# Side-chain changes in a minibinder against a rhodanese domain protein

The target is a rhodanese domain-containing protein from Fistulifera solaris, possibly a single domain of it.

Target sequence: MMTTRTIQEDAILATPEEIRTLLAKDNTVILDVRGPEEILETGYLKTKRPSEKRPHRWIQLACTRTEASLLELTMDSLFDTKDQPILIHCKSGKRASLAKRVLEKAGYTNVWNAGGWNDVEPFVVKE

Its site is a β-strand flanked by helices and loops. The binder is a 74-residue minibinder.

Starting design: MTLEELIDYLEENFPDAESDIEYLRKNYEKIKEIFEDDGSDKVMIIDIKSKSGKRVAAVIEGEDGELKVKYILL

A model of the two together, with the target as the first chain:
């Protein structure tokens, strides 16, 4: 099978099956690194935890392709453990790539770049 | 703290961050709709940067449909 990845060279994305597996876990945290304006335009990754019928924890915290200092300054207060699953997305995946690297450098061991809005939108729970 | 109390604080202490403050004011009601959707465990962290380089994070938290606002000096 020919490999036809649609990701940029500096971003390795979670596959749809990996995203589905992560969302099947109650303790997965969704980290949206877009700005608030982008979320108002598209909506957000609203999901439902399997065993609790409540959404996964959702955090918006803007990063750029080169700047993630807000994440660096706040991350220790945002997550329960260093091995908690963290699913990161942005508009296209590039900002999420930096956020993933920052978290991994800080010792977070279960961090996933889900790409952009188009990659995660299929998983949004409808009202 | 309320959004209005946060905005008053920001205007008094970070007056040269007026565009970030105005963006927060203009869009806060739409942001609140995200938190009112089903009362879930949600956080938005909004970066307020002054032209002088001072920085604060406006933290908007939702828990069971209740919205709380605070700030963190950066």
């Amino acid at each position: 099978m020919m490999t036809t990845r649609t990701i940029q060279e500096d971003a390795i994305l979670a596959t749809p099956e990996e995203i589905r597996t992560l969302l099947a876990k109650d303790n997965t945290v969704i980290l949206d690194v877009r700005g608030p304006e982008e979320i108002l335009e598209t909506g957000y990754l609203k999901t439902k935890r399997p065993s609790e019928k409540r959404p996964h924890r959702w955090i918006q915290l803007a990063c750029t392709r080169t700047e993630a200092s807000l994440l660096e300054l706040t991350m220790d207060s945002l997550f329960d453990t260093k091995d908690q699953p963290i699913l990161i997305h942005c508009k296209s995946g590039k900002r999420a790539s930096l956020a993933k690297r920052v978290l991994e450098k800080a010792g977070y061991t279960n961090v996933w770049n889900a790409g952009g809005w188009n990659d995660v939108e299929p998983f949004v729970v409808k009202e | 703290m309320t959004l209005e109390e946060l905005i008053d604080y920001l205007e008094e202490n970070f007056p040269d961050a007026e565009s970030d403050i105005e963006y927060l004011r203009k869009n806060y009601e739409k942001i609140k709709e995200i938190f009112e959707d089903d009362g879930s465990d949600k956080v938005m962290i909004i970066d307020i940067k002054s032209k002088s380089g001072k920085r604060v994070a406006a933290v908007i938290e939702g828990e069971d449909g209740e919205l709380k606002v605070k700030y963190i000096l950066l």

At the start, the binder's first strand pairs with the target strand through backbone hydrogen bonds to W58 and Q60. The binder's second helix lies across target P36, E37, L40 and Y44, while its first strand and C-terminus reach target L70 and L73, respectively.

All structures and effects come from computing and comparing models of the complex, not from measurement. Each variant mutates the binder and is compared with the working design, the best one so far.

## 1. Y23F/V43I

Predicted affinity is higher with Y23F/V43I, which becomes the working design. In the second helix, F23 gives up tyrosine's hydrogen bond to the target E37 backbone, but stays against target P36 and E37 and adds L40. In the first strand, I43 keeps valine's backbone bonds. A less polar ring may suit this largely hydrophobic patch, though either mutation could account for the gain.

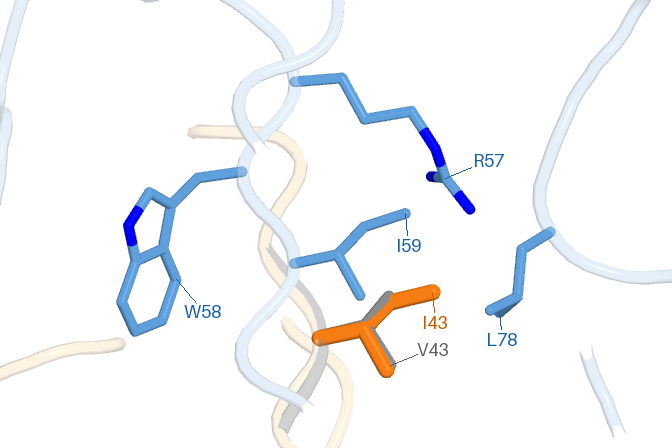
V43I beside target R57, W58, I59 and L78, with the old side chain gray, the new one orange and target residues blue. In every panel, a dashed line is a polar contact in that particular model; the description keeps to bonds found in a majority of the models.

## 2. I43Y/D47N

I43Y/D47N is predicted to be damaging and is dropped. Binder Y43 preserves the strand pairing and adds contacts with target R57 and I59, while N47, like the aspartate before it, only grazes target L70. Elsewhere, binder S40 loses target P55. The contacts do not clearly explain the decline.

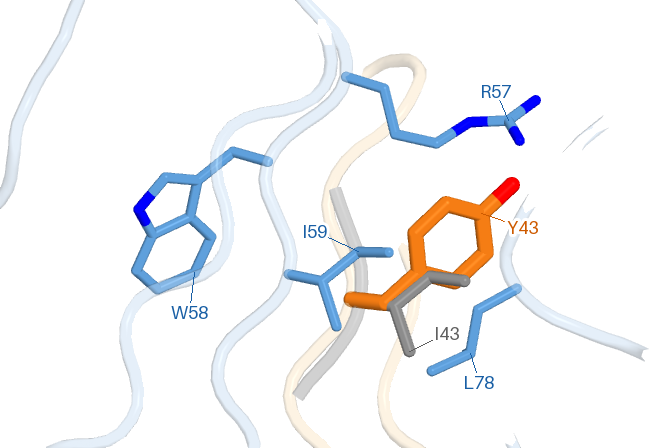
I43Y with target R57, W58, I59 and L78.

## 3. N27Q/E63K

N27Q/E63K is predicted to be advantageous, and both mutations are carried forward. Helix residue Q27 rests on target L40 as asparagine did, and binder I45 gains target T74. Position 63, in the second strand, has no lasting target contact before or after. The longer amide may fit better, but the charge reversal could also contribute.

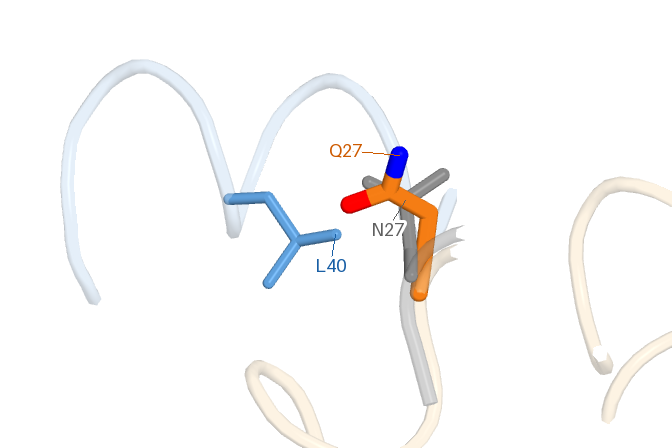
N27Q next to target L40.

## 4. F23V/S40P

With F23V/S40P, predicted affinity is much lower, so the working design stands. Binder V23 loses the ring's contacts with target P36, E37 and L40, and binder Q27 shifts from L40 to P36. In the loop before the first strand, P40 still meets target P55. Valine is probably too short for its patch, although proline may also strain the loop.

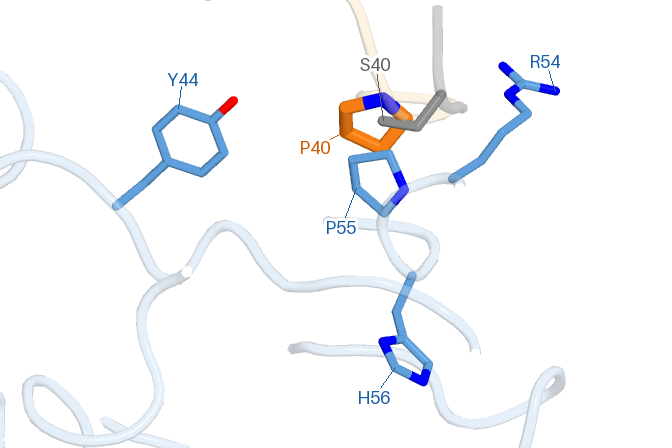
S40P among target Y44, R54, P55 and H56.

## 5. F23W/K42R

F23W/K42R is predicted to be tolerated, with no clear gain, and is not kept. Binder W23 covers the same target residues as phenylalanine, suggesting room for a larger ring. On the strand, R42 adds a hydrogen bond to target Y44 but brings its positive charge near target K46, and binder D37 loses its own bond to Y44. These changes may offset one another.

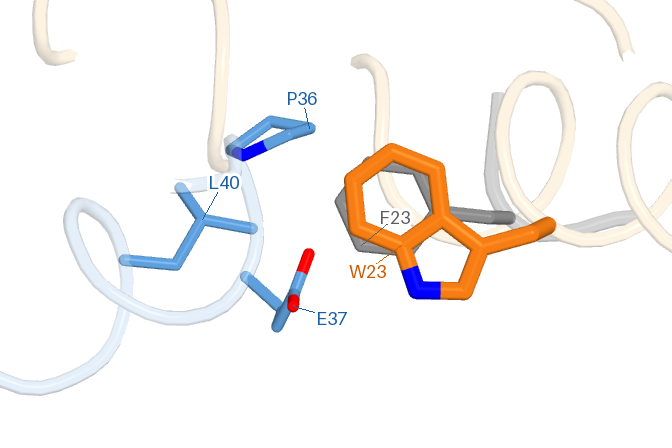
F23W against target P36, E37 and L40.

## 6. Q27Y/S40V

Q27Y/S40V lowers predicted affinity and is set aside. Both positions keep their partners: binder Y27 lies on target L40, and binder V40 on target P55. The losses come elsewhere, as binder D37 stops packing against target K46 and binder I45 leaves target T74. The bulkier side chains may shift how the binder sits.

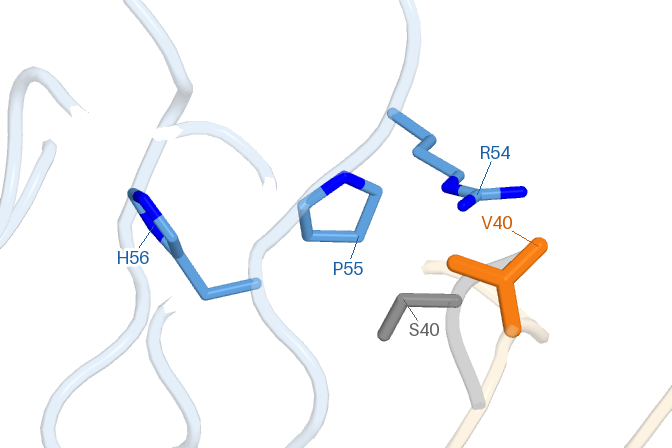
S40V near target R54, P55 and H56.

## 7. K42F/R55H

K42F/R55H is predicted to be severely damaging and is discarded. Binder F42 retains target W58 but loses Y44. In a binder loop, H55 loses arginine's hydrogen bond to target S69 and only brushes L73. Binder F23 and Q27 also come away from target L40. Long, flexible side chains may fit these positions better than rings, though the two effects cannot be separated.

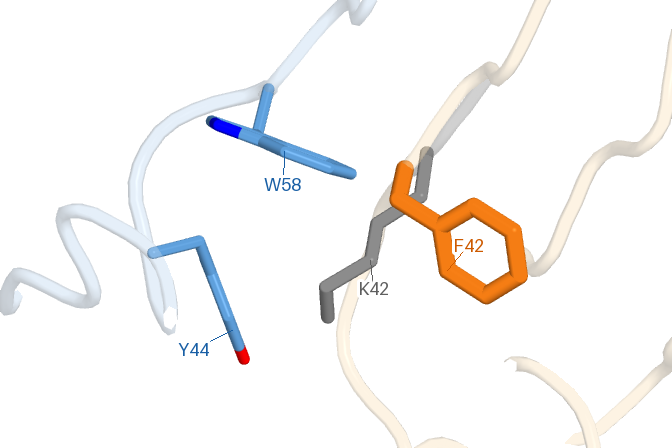
K42F with target Y44 and W58.

## 8. I34N/L74V

Predicted affinity is far lower for I34N/L74V, and neither mutation is kept. Where helix residue I34 sat against target Y44, asparagine makes only glancing contact, and binder D37 loses its hydrogen bond to that tyrosine. The C-terminal V74 still reaches target L73. The likelier cause is a polar amide where a hydrophobic side chain met the ring.

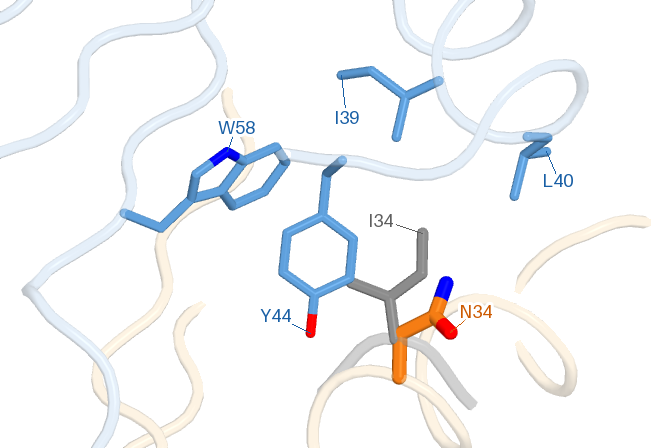
I34N among target I39, L40, Y44 and W58.

## 9. D37L/L74F

D37L/L74F leaves predicted affinity about the same, and the working design is unchanged. Helix residue L37 forfeits the hydrogen bond to target Y44 and the salt bridge to K46. Binder F74 spans target L70 as well as L73, and new salt bridges join binder D41 to target R57 and binder R55 to target E67. The gains plausibly balance the losses.

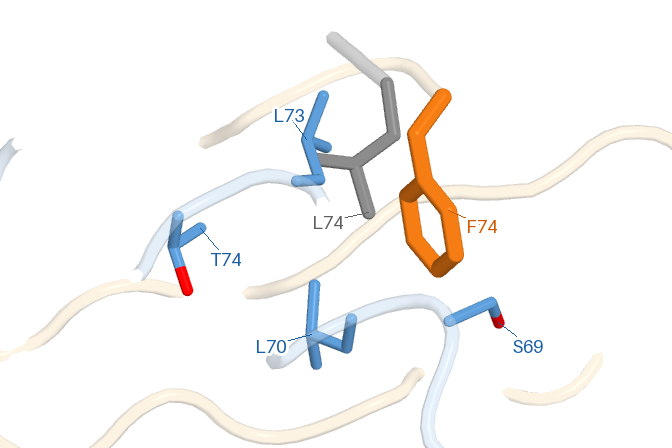
L74F beside target S69, L70, L73 and T74.

## 10. F23M/D37E

The F23M/D37E variant has lower predicted affinity and is not adopted. Binder M23 holds none of phenylalanine's contacts, which suggests that hydrophobicity alone is not enough there. Glutamate at binder position 37 keeps the hydrogen bond to target Y44 but loses the salt bridge to K46, so either mutation may carry a cost.

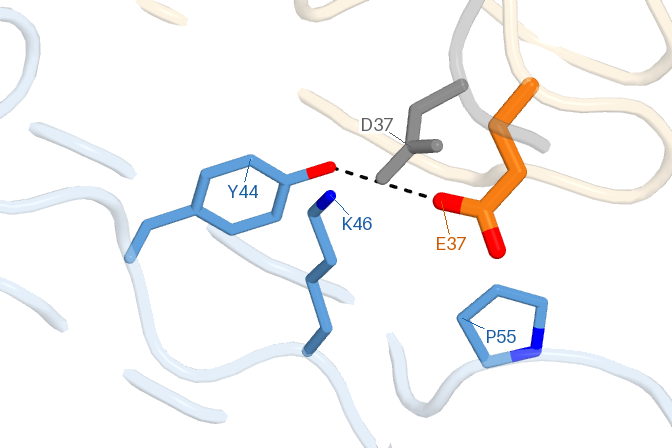
D37E with target Y44, K46 and P55.

## 11. I31V/K42R

I31V/K42R is predicted to be very damaging and is dropped. Helix residue I31 touched target L40, but valine does not, and binder F23 and Q27 lose L40 too. Binder R42 again bonds to target Y44 close to the like-charged K46. Since K42R is tolerated alongside F23W in variant 5, suspicion falls mainly on the shorter side chain at position 31.

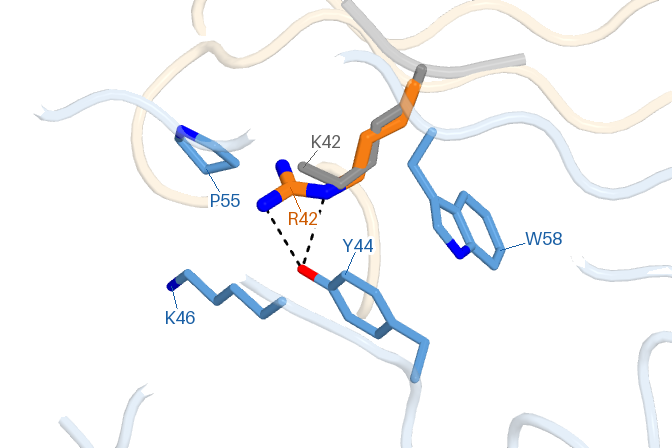
K42R among target Y44, K46, P55 and W58.

## 12. K42H/I45L

Predicted affinity is lower after K42H/I45L, so the working design stays. Binder H42 gains target P55 and a hydrogen bond to Y44, while binder D37 loses its bond to that residue. Strand residue L45 keeps its backbone bond and its contacts with target L61 and T74, but loses L70 and L78. Isoleucine's branching may fill this hydrophobic surface better.

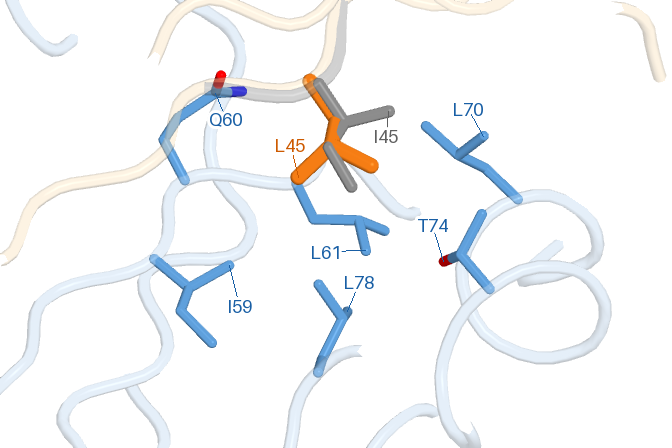
I45L with target I59, Q60, L61, L70, T74 and L78.

## 13. I31A/I46F

I31A/I46F is predicted to be damaging and is not carried forward. Binder A31 falls short of target L40, and binder F23 and Q27 lose it as well, echoing variant 11. On the strand, F46 trades isoleucine's steady contact with target P36 for marginal ones with P36, Q60 and L70. Both changes may loosen the packing.

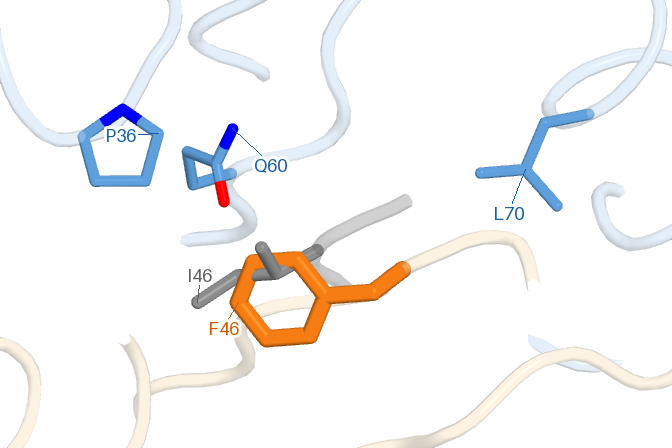
I46F near target P36, Q60 and L70.

## 14. F23N/K30L

F23N/K30L gives lower predicted affinity and is set aside. The small, polar N23 has no stable target contact. Helix residue L30 meets target E37, whereas lysine only skimmed L40, and binder Q27 and I31 both lose target L40. As in variants 4 and 10, removing the ring is a plausible cause.

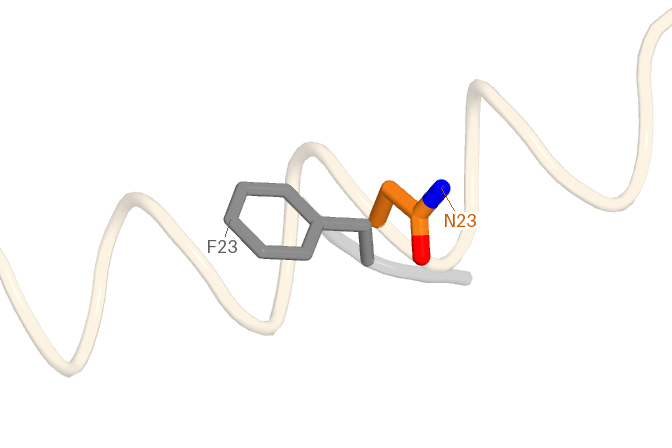
F23N, with the old binder overlaid on the new pose and no target residue near enough to draw.

## 15. I31L/D47E

Predicted affinity is higher with I31L/D47E, and both mutations enter the working design. Binder L31 maintains the contact with target L40, and E47 remains at the fringe of target L70. The one new contact is between binder L74 and target L70. Leucine seems to supply the reach that valine and alanine lack, but the contacts do not show which mutation brings the gain.

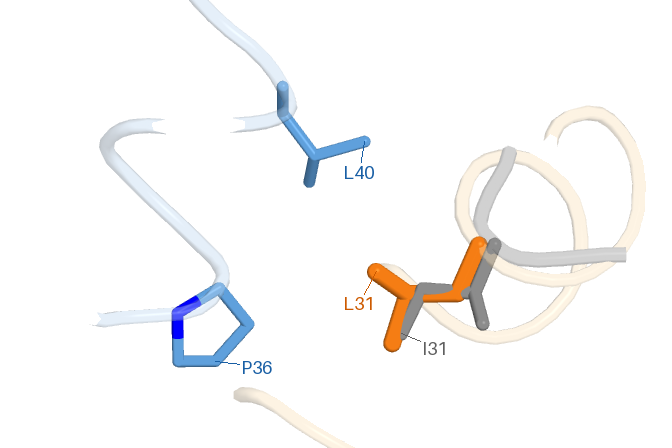
I31L beside target P36 and L40.

## 16. F23Y/L31Y

F23Y/L31Y is predicted to be strongly damaging and is rejected. Binder Y23 exchanges phenylalanine's packing for a hydrogen bond to target E37, and Y31 finds no steady partner. Binder Q27 loses target L40, while binder I34 and D37 lose their interactions with target Y44. Because Y23 does pack in the starting design, the bulky Y31 may be what displaces the helix.

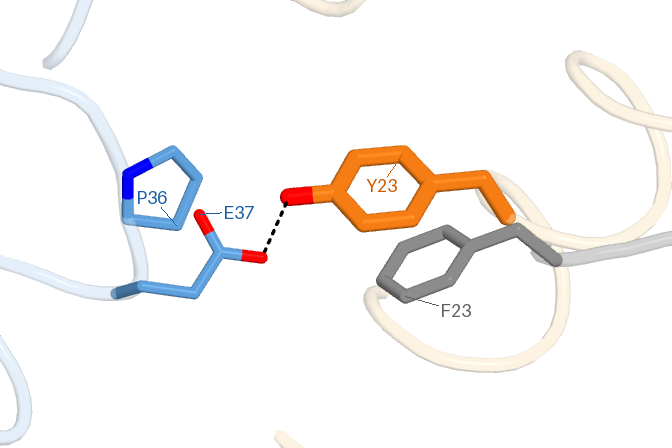
F23Y with target P36 and E37, the old binder overlaid on the new pose.

## The final design

The best design is variant 15, which carries Y23F/N27Q/I31L/V43I/D47E/E63K. Its predicted affinity is much higher than that of the starting design, and its interface is modelled with confidence.

Final sequence: MTLEELIDYLEENFPDAESDIEFLRKQYEKLKEIFEDDGSDKIMIIEIKSKSGKRVAAVIEGKDGELKVKYILL

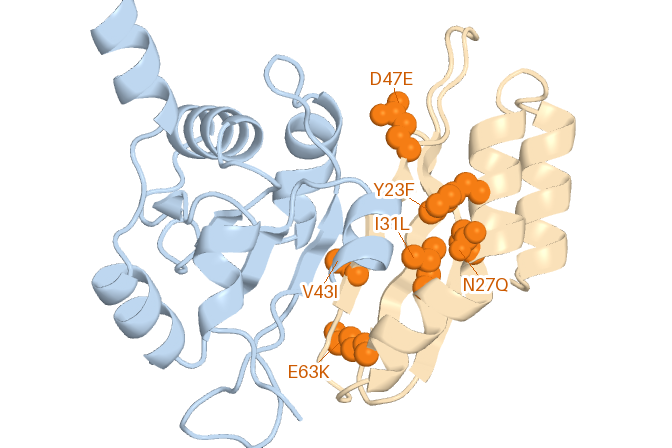
The whole final complex, with the target pale blue, the binder pale orange and side chains that differ from the start as orange spheres.

## What the target wants from a binder

Mutations come in pairs throughout, so preferences at single positions are inferences.

The predictions favor a helix that covers target P36, E37 and L40. Binder position 23 does best with phenylalanine, and tryptophan is tolerated; variants with valine, methionine or asparagine there fare worse. Glutamine suits position 27. Position 31 favors leucine or isoleucine, as smaller residues and tyrosine both lose target L40.

Around target Y44, K46 and W58, the favored binder residues are a hydrophobic I34, an acidic D37 and a long, flexible K42. Leucine at 37 and arginine at 42 are each tolerated in one pairing.

The predictions also favor keeping the backbone pairing of binder residues 41, 43 and 45 with target W58 and Q60, with isoleucine at 43, 45 and 46. At the edges, binder R55 bonds to target S69, and leucine or phenylalanine at binder position 74 covers target L70 and L73.

They argue against a polar residue at binder position 34, proline or valine at 40, and rings at 27, 31, 42, 43 or 46, even where a ring adds contacts of its own.